# A nanobody against an archaeal FeS cluster biogenesis protein

The target was an FeS cluster biogenesis domain-containing protein from an Archaeoglobales archaeon, possibly a single domain of the full protein.

Target sequence: MLISEKAVEYLRENSIKEIRLSLFFDCSIKIKIELRKETSGQGIDFGGINVIADEDTLLFLEGLVIDVDLSNGGLIFRPE

The binder was a 121-residue nanobody (VHH), numbered here sequentially along its chain.

Starting sequence: QVQLVESGGGLVQAGGSLRLSCAASGFTSNILFTHWYRQAPGKEREWVAAISRVTGSTHYADSVKGRFTISRDNAKNTVYLQMNSLKPEDTAVYYCNVFLKRSPLDYESYWGQGTQVTVSA

Computed backbone of the complex, before any changes:
């Protein structure tokens, strides 16, 4: 899993320092995204953005890039 | 493709126990999670439990926490659901489901045919 340069810039412009990614089990498998303006732990650094995710979440997201969709102004997942 | 066969269902009195099995065959190496779902007559299918194939991490619905245990034997490609302290409300057809990833954004799931669990008062 990677983060695009556009997504890093978007997160920085919104004063985000940390992304927490986790899986949520309900009627389906869903990704929970938490954006934090403060870092609360050690994670993987992507251009000054701290990323926290467990091994199952990283396996689920393998081969994807976190990007931004400028038309909607939000984070999206796309293939590398 | 993946084929799933559930077994271990039956009739049991309230307070009793059953152990369900889900045996997988086919392309099992790409499985990320195995789930148990259940569906009672006239109700929507509800998620019960999940286990990661790789890490062994377990997840449970609130309604079964402390009573049910999901486990795996990767060498046999089999996942188990140990159901203890069974209640009449647990009566349902229990389905095994596997979730797998073939490539980025290419997720698939497969379902078993289900096994009936009936808990009498």
């Amino acid at each position: 899993m990677l983060i695009s340069e556009k997504a890093v810039e978007y997160l920085r412009e919104n004063s985000i320092k940390e992304i927490r990614l986790s899986l949520f089990f309900d009627c389906s498998i869903k990704i929970k995204i938490e954006l934090r303006k403060e870092t609360s732990g050690q994670g993987i650094d992507f251009g000054g953005i701290n990323v926290i995710a467990d091994e199952d979440t990283l396996l689920f997201l393998e081969g994807l890039v976190i990007d931004v969709d400028l038309s909607n102004g939000g984070l999206i997942f796309r293939p590398e | 493709q993946v084929q799933l066969v559930e077994s271990g269902g039956g009739l049991v009195q309230a307070g009793g126990s059953l152990r369900l099995s889900c045996a997988a065959s086919g392309f099992t190496s790409n499985i990320l999670f195995t789930h148990w779902y259940r569906q009672a007559p006239g109700k929507e299918r509800e998620w019960v439990a999940a286990i990661s194939r790789v890490t062994g991490s377990t997840h449970y619905a609130d309604s079964v926490k402390g009573r049910f245990t999901i486990s795996r034997d990767n060498a046999k490609n089999t996942v188990y659901l140990q159901m203890n302290s069974l209640k009449p409300e647990d009566t349902a057809v229990y389905y095994c489901n596997v979730f797998l990833k073939r490539s980025p954004l290419d997720y698939e799931s497969y379902w078993g045919q289900g096994t009936q669990v009936t808990v009498s008062a």

The target site combined strand residues L23, F25 and I29, a helical stretch bearing E55, D56, L59 and F60, and a flank formed by E62, G63, L64 and P79. All structures and binding effects described here are model predictions, not experimental findings. A script chose the mutations, and each step was built on and compared with the best design so far.

## CDR2 and CDR3 along the target helix

Step 1 introduced T55H in CDR2, where threonine had packed against target E55 and D56 and hydrogen-bonded to D56. The variant was predicted to be a severely compromised binder, and it could not be placed reliably on the target. A bulky ring probably could not reproduce the short reach of the hydroxyl to the carboxylate.

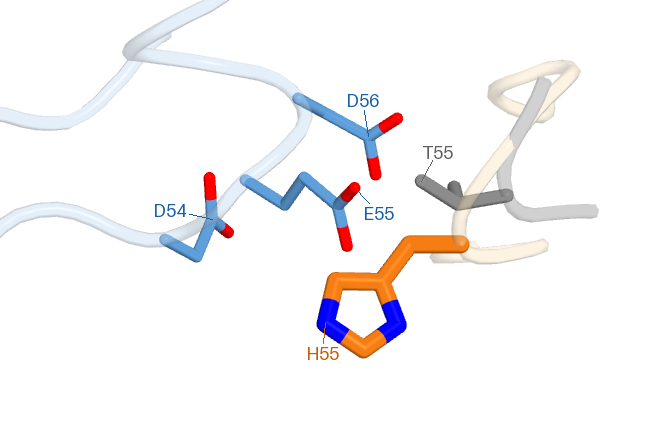
T55H is shown with target D54, E55 and D56, with the old side chain in gray, the new one in orange and target residues in blue. Dashes in these pictures mark polar contacts in a single prediction; only those that persist from model to model count as bonds in the text.

Step 2 made K101R/Y107W in CDR3. K101 had hydrogen-bonded to the backbone of target F60 and E62, while Y107 had both packed on F60 and bonded to its backbone. The computed effect on binding was unfavorable. Arginine kept the lysine's bonds and added packing on E62. Tryptophan still lay against F60 but lacked the hydrogen bond, and framework W47 lost touch with target D26. Either mutation could have been responsible.

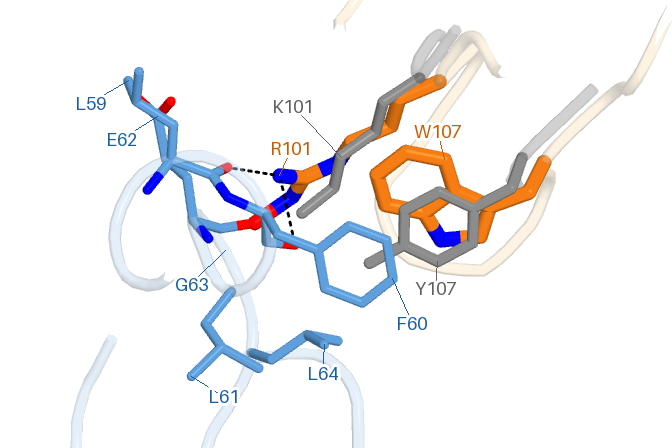
K101R/Y107W is shown with target L59 through L64.

Step 3 placed V54E in CDR2, replacing a valine that rested on target L59. This was predicted to weaken binding greatly, and no dependable pose emerged. Glutamate likely suited neither the nonpolar leucine nor the nearby negative charges of target E55 and D56.

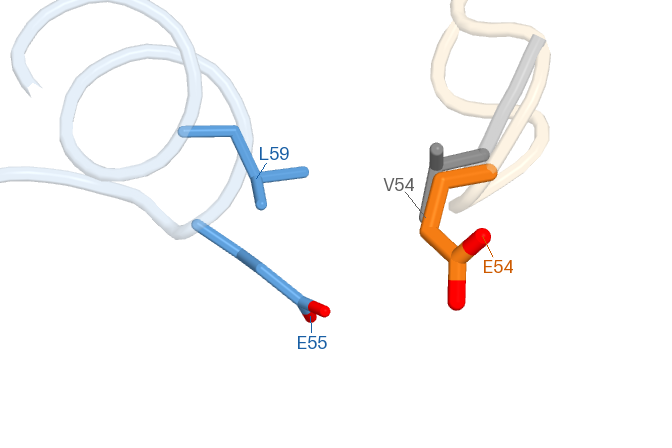
V54E is shown with target E55 and L59.

Step 4 tried Y107R alone, changing the tyrosine that packed and hydrogen-bonded at target F60. The variant was expected to bind about as well as the best design so far, and it was not adopted. Arginine retained the backbone bond but not the packing, and binder L32 also lost contact with F60. This suggested that an aromatic ring was dispensable here, at least while the bond survived.

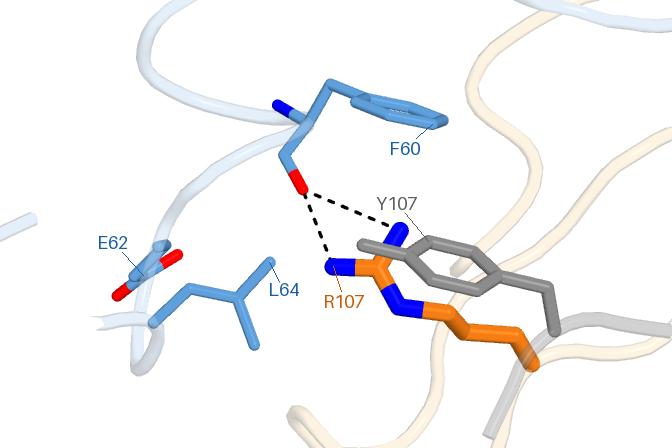
Y107R is shown with target F60, E62 and L64.

Step 5 combined S52L/F99I. S52 in CDR2 had hydrogen-bonded to target D56, and F99 in CDR3 had packed on target I29 and F60. The pair was unfavorable for predicted binding and left the complex poorly defined. Leucine cannot offer a hydroxyl to an aspartate, and isoleucine covers less surface than phenylalanine, so either change might have contributed.

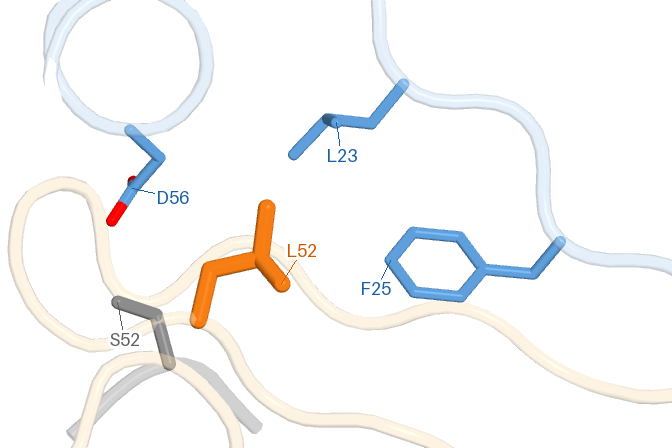
S52L is shown with target L23, F25 and D56.

Step 6 paired S57D/L105N. S57 in CDR2 had only grazed target D56, while L105 in CDR3 had packed on target L64 and P79. The model judged the variant detrimental to binding and found no trustworthy arrangement. Repulsion between the two aspartates was one possible cause, and a polar amide against a nonpolar patch was another.

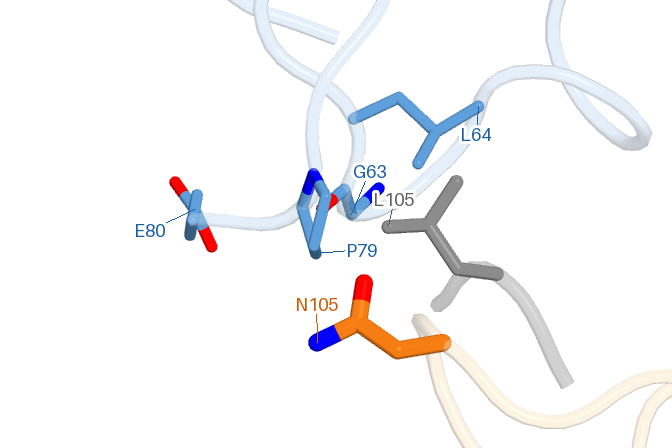
L105N is shown with target G63, L64, P79 and E80.

## The CDR1 contact and the loops around it

Step 7 introduced F33Y/P104L. F33 in CDR1 had packed against target L23, F25, I29 and D56, and P104 in CDR3 against target G63. The variant was modelled as a poorer binder, with an uncertain position on the target. The added hydroxyl may have fitted badly among mostly nonpolar neighbors, or removing proline may have loosened CDR3.

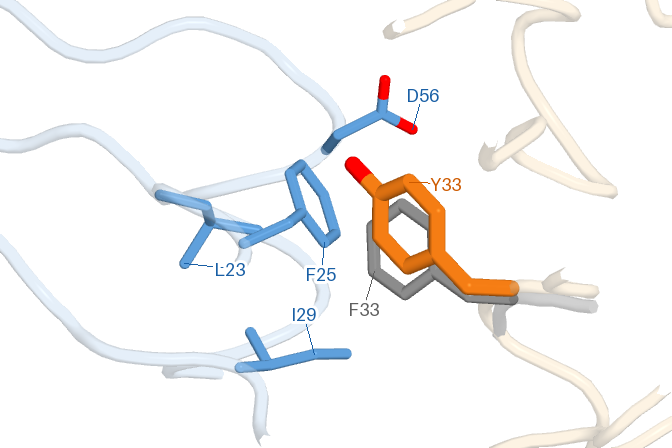
F33Y is shown with target L23, F25, I29 and D56.

Step 8 made S52K/Y107W, replacing the serine bonded to target D56 and the tyrosine at target F60. The predicted effect was strongly unfavorable, and no reliable complex formed. Lysine can pair with aspartate, but it may have been too long for a space that held serine. The accompanying tryptophan prevented a firm attribution.

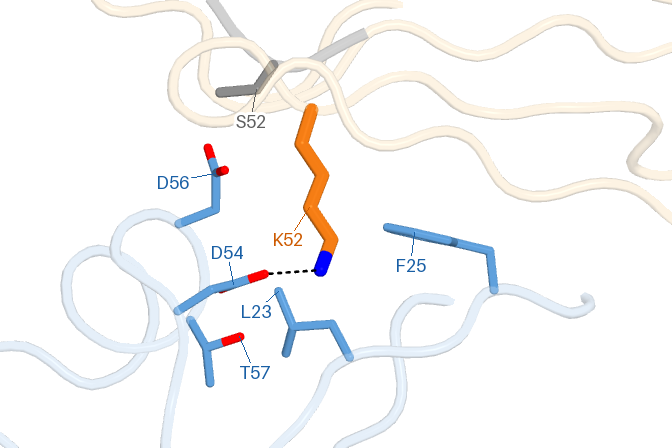
S52K is shown with target L23, F25, D54, D56 and T57.

Step 9 combined F33H/V54A, altering the ring against target L23, F25, I29 and D56 and the valine against target L59. Computed binding weakened sharply, and the pose became unreliable. Histidine is smaller and more polar than phenylalanine, and alanine is shorter than valine, so both plausibly gave up hydrophobic packing.

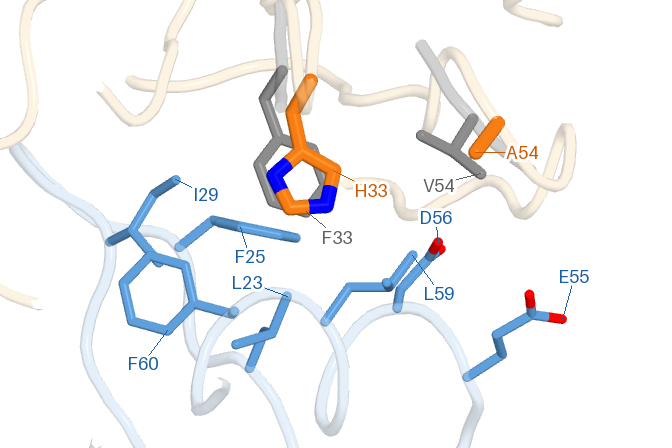
F33H/V54A is shown with target L23, F25, I29, E55, D56, L59 and F60.

Step 10 tested F33L by itself at the same cluster of target residues. The variant was expected to bind much worse and could not be positioned with confidence. Because leucine is also nonpolar, hydrophobicity alone was apparently insufficient. The size and flat face of phenylalanine probably mattered too.

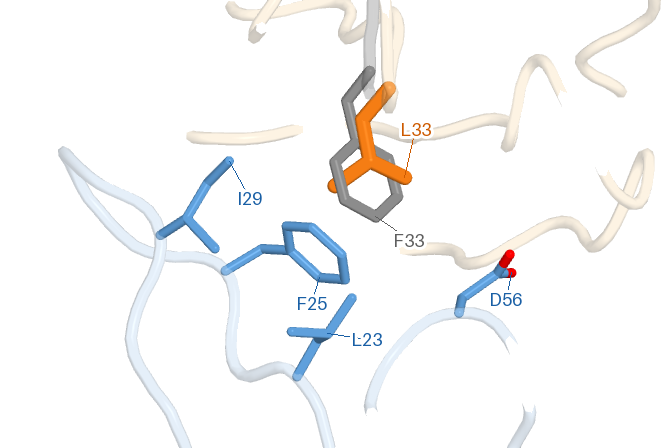
F33L is shown with target L23, F25, I29 and D56.

Step 11 made K101R/Y107F, changing both CDR3 residues that bonded to the target backbone around F60 and E62. The pair was unfavorable for modelled binding and gave no convincing pose. Like tryptophan in step 2, phenylalanine lacked the tyrosine hydroxyl, which might explain both results. However, both variants also carried K101R, which was never tested alone.

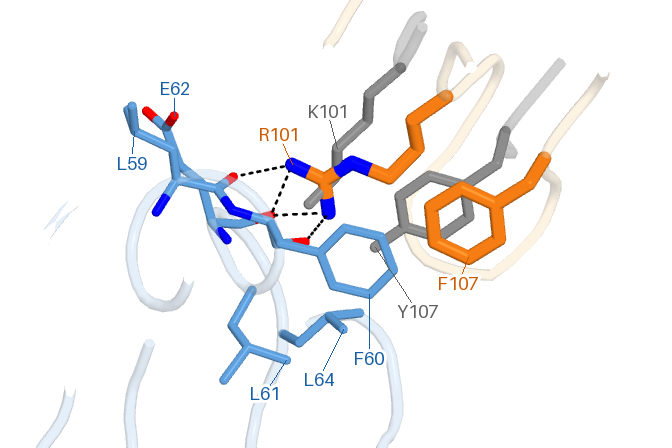
K101R/Y107F is shown with target L59, F60, L61, E62 and L64.

## The CDR3 flank and the surface facing target F25

Step 12 introduced L105G, removing the side chain that packed on target L64 and P79. The predicted verdict was beneficial, and this became the best design so far. Glycine made only marginal contact with L64, so the contacts did not readily explain the gain. Its backbone freedom may have let CDR3 settle more comfortably, an advantage that asparagine in step 6 would have offered less of.

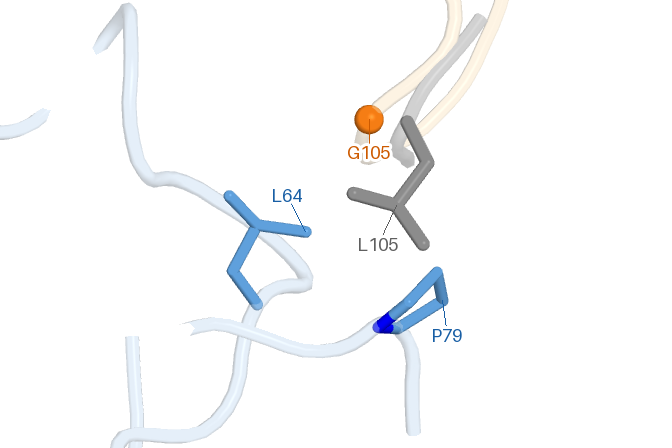
L105G is shown with target L64 and P79.

Step 13 added H35F/H59I to the L105G design. H35 in CDR1 had packed on target F25 and I29, and H59 in CDR2 on target F25. The variant was predicted to be a weaker binder. Both new side chains kept the same partners, so the contacts did not account for the decline. Phenylalanine may have been too bulky, or isoleucine a poorer match for the F25 ring.

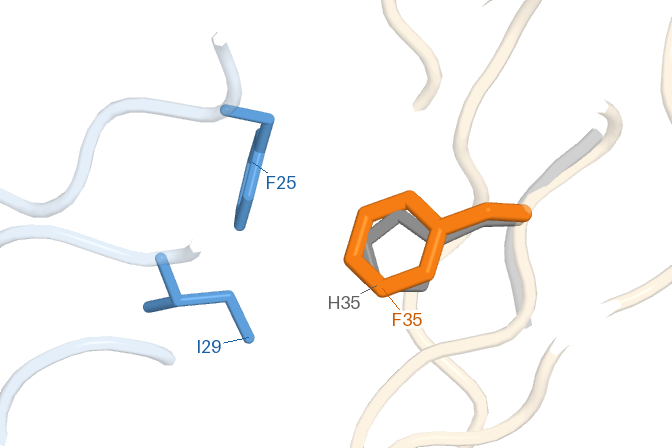
H35F is shown with target F25 and I29.

Step 14 made S57G, removing a serine that in the L105G design hydrogen-bonded to target D56. The computed effect on binding was unfavorable. Glycine scarcely reached D56, and the lost bond or a more flexible CDR2 could have caused the drop.

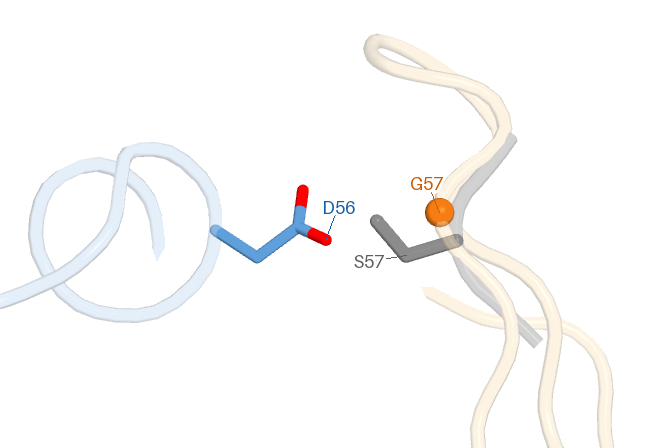
S57G is shown with target D56.

Step 15 combined H35L/S103A. H35 had packed on target F25 and I29, while S103 in CDR3 had no consistent target contact. The pair strengthened predicted binding greatly and joined L105G in the best design so far. Leucine packed on the same two residues, and alanine likewise made no steady contact. Framework Y37 gained packing on target C27, while the bond from S57 to target D56 disappeared, so that bond was evidently not essential. Leucine seemed the likelier contributor, being nonpolar without the bulk of phenylalanine, but neither mutation was tested alone.

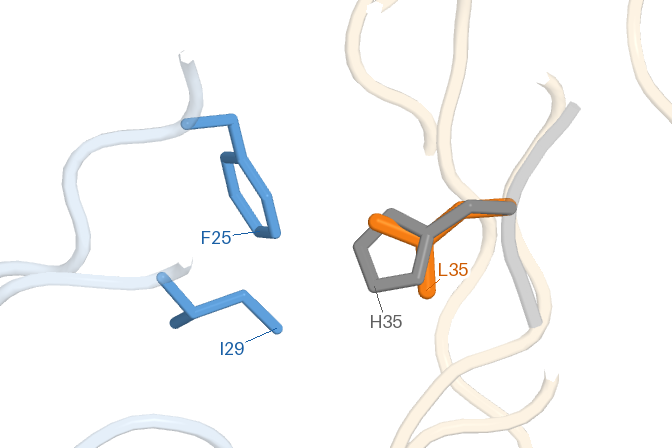
H35L is shown with target F25 and I29.

Step 16 tried A50S/Y107V on that design. A50 in CDR2 had packed on target F25, and Y107 still packed and hydrogen-bonded at target F60. The variant was expected to bind far worse. Serine stayed against F25, but valine made no lasting target contact, and P104 lost the packing it had by then acquired on target L64. Valine, unlike arginine in step 4, could not supply the hydrogen bond. That may have been costly, as may a hydroxyl beside the F25 ring.

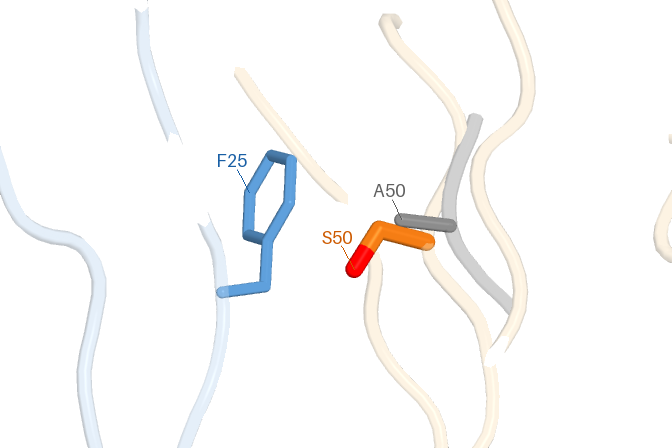
A50S is shown with target F25.

Step 17 introduced F33Q/H59I, replacing the ring against target L23, F25, I29 and D56 and the histidine against target F25. The pair was highly unfavorable for predicted binding, with no credible pose. Polar, flexible glutamine was probably a poor substitute for phenylalanine, in keeping with step 10, although H59I may also have contributed.

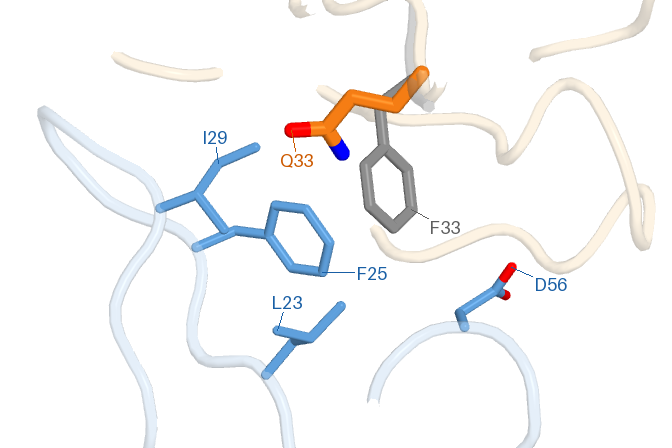
F33Q is shown with target L23, F25, I29 and D56, with the variant laid onto the earlier design's pose.

## The interface as a whole

The best design overall came from step 15 and carried H35L/S103A/L105G. It was predicted to bind far better than the starting nanobody, with moderate confidence in the modelled interface.

Final sequence: QVQLVESGGGLVQAGGSLRLSCAASGFTSNILFTLWYRQAPGKEREWVAAISRVTGSTHYADSVKGRFTISRDNAKNTVYLQMNSLKPEDTAVYYCNVFLKRAPGDYESYWGQGTQVTVSA

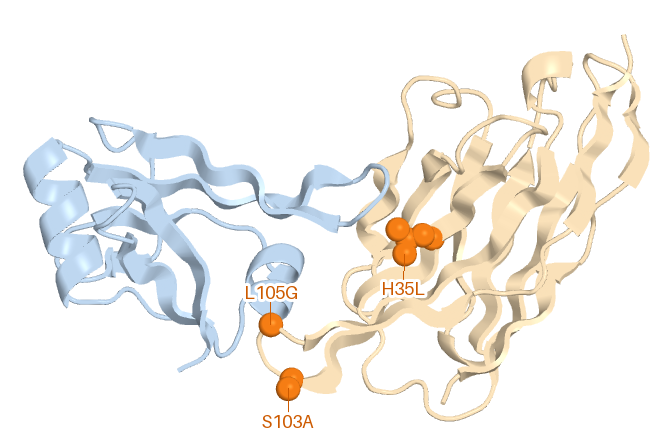
The whole final complex is shown with the target in pale blue, the binder in pale orange and the side chains that differ from the start as orange spheres.

The predictions favored close nonpolar packing on target L23, F25 and I29. Binder position 33 preferred phenylalanine, and every variant that replaced it fared worse. Leucine at 35, obtained together with S103A, was the best option seen there. Binder W47, A50 and H59 surrounded target F25, while L32 and F99 covered target F60, though none of these was tested individually.

Along the helix, the predictions favored small hydroxyl side chains at binder 52 and 55 for target D56, serine over glycine at 57, and nonpolar valine at 54 for target L59. In CDR3, they favored keeping K101, which finally bonded to the backbone of target L59, F60 and E62. Position 107 appeared to want a side chain able to bond to the F60 backbone, either tyrosine or arginine, and position 105 did best with glycine beside the retained P104.

The modelled results argued against bulky or acidic replacements in CDR2 near target E55 and D56, against exchanging the binder's F33 ring, and against giving up the hydrogen bond at binder position 107.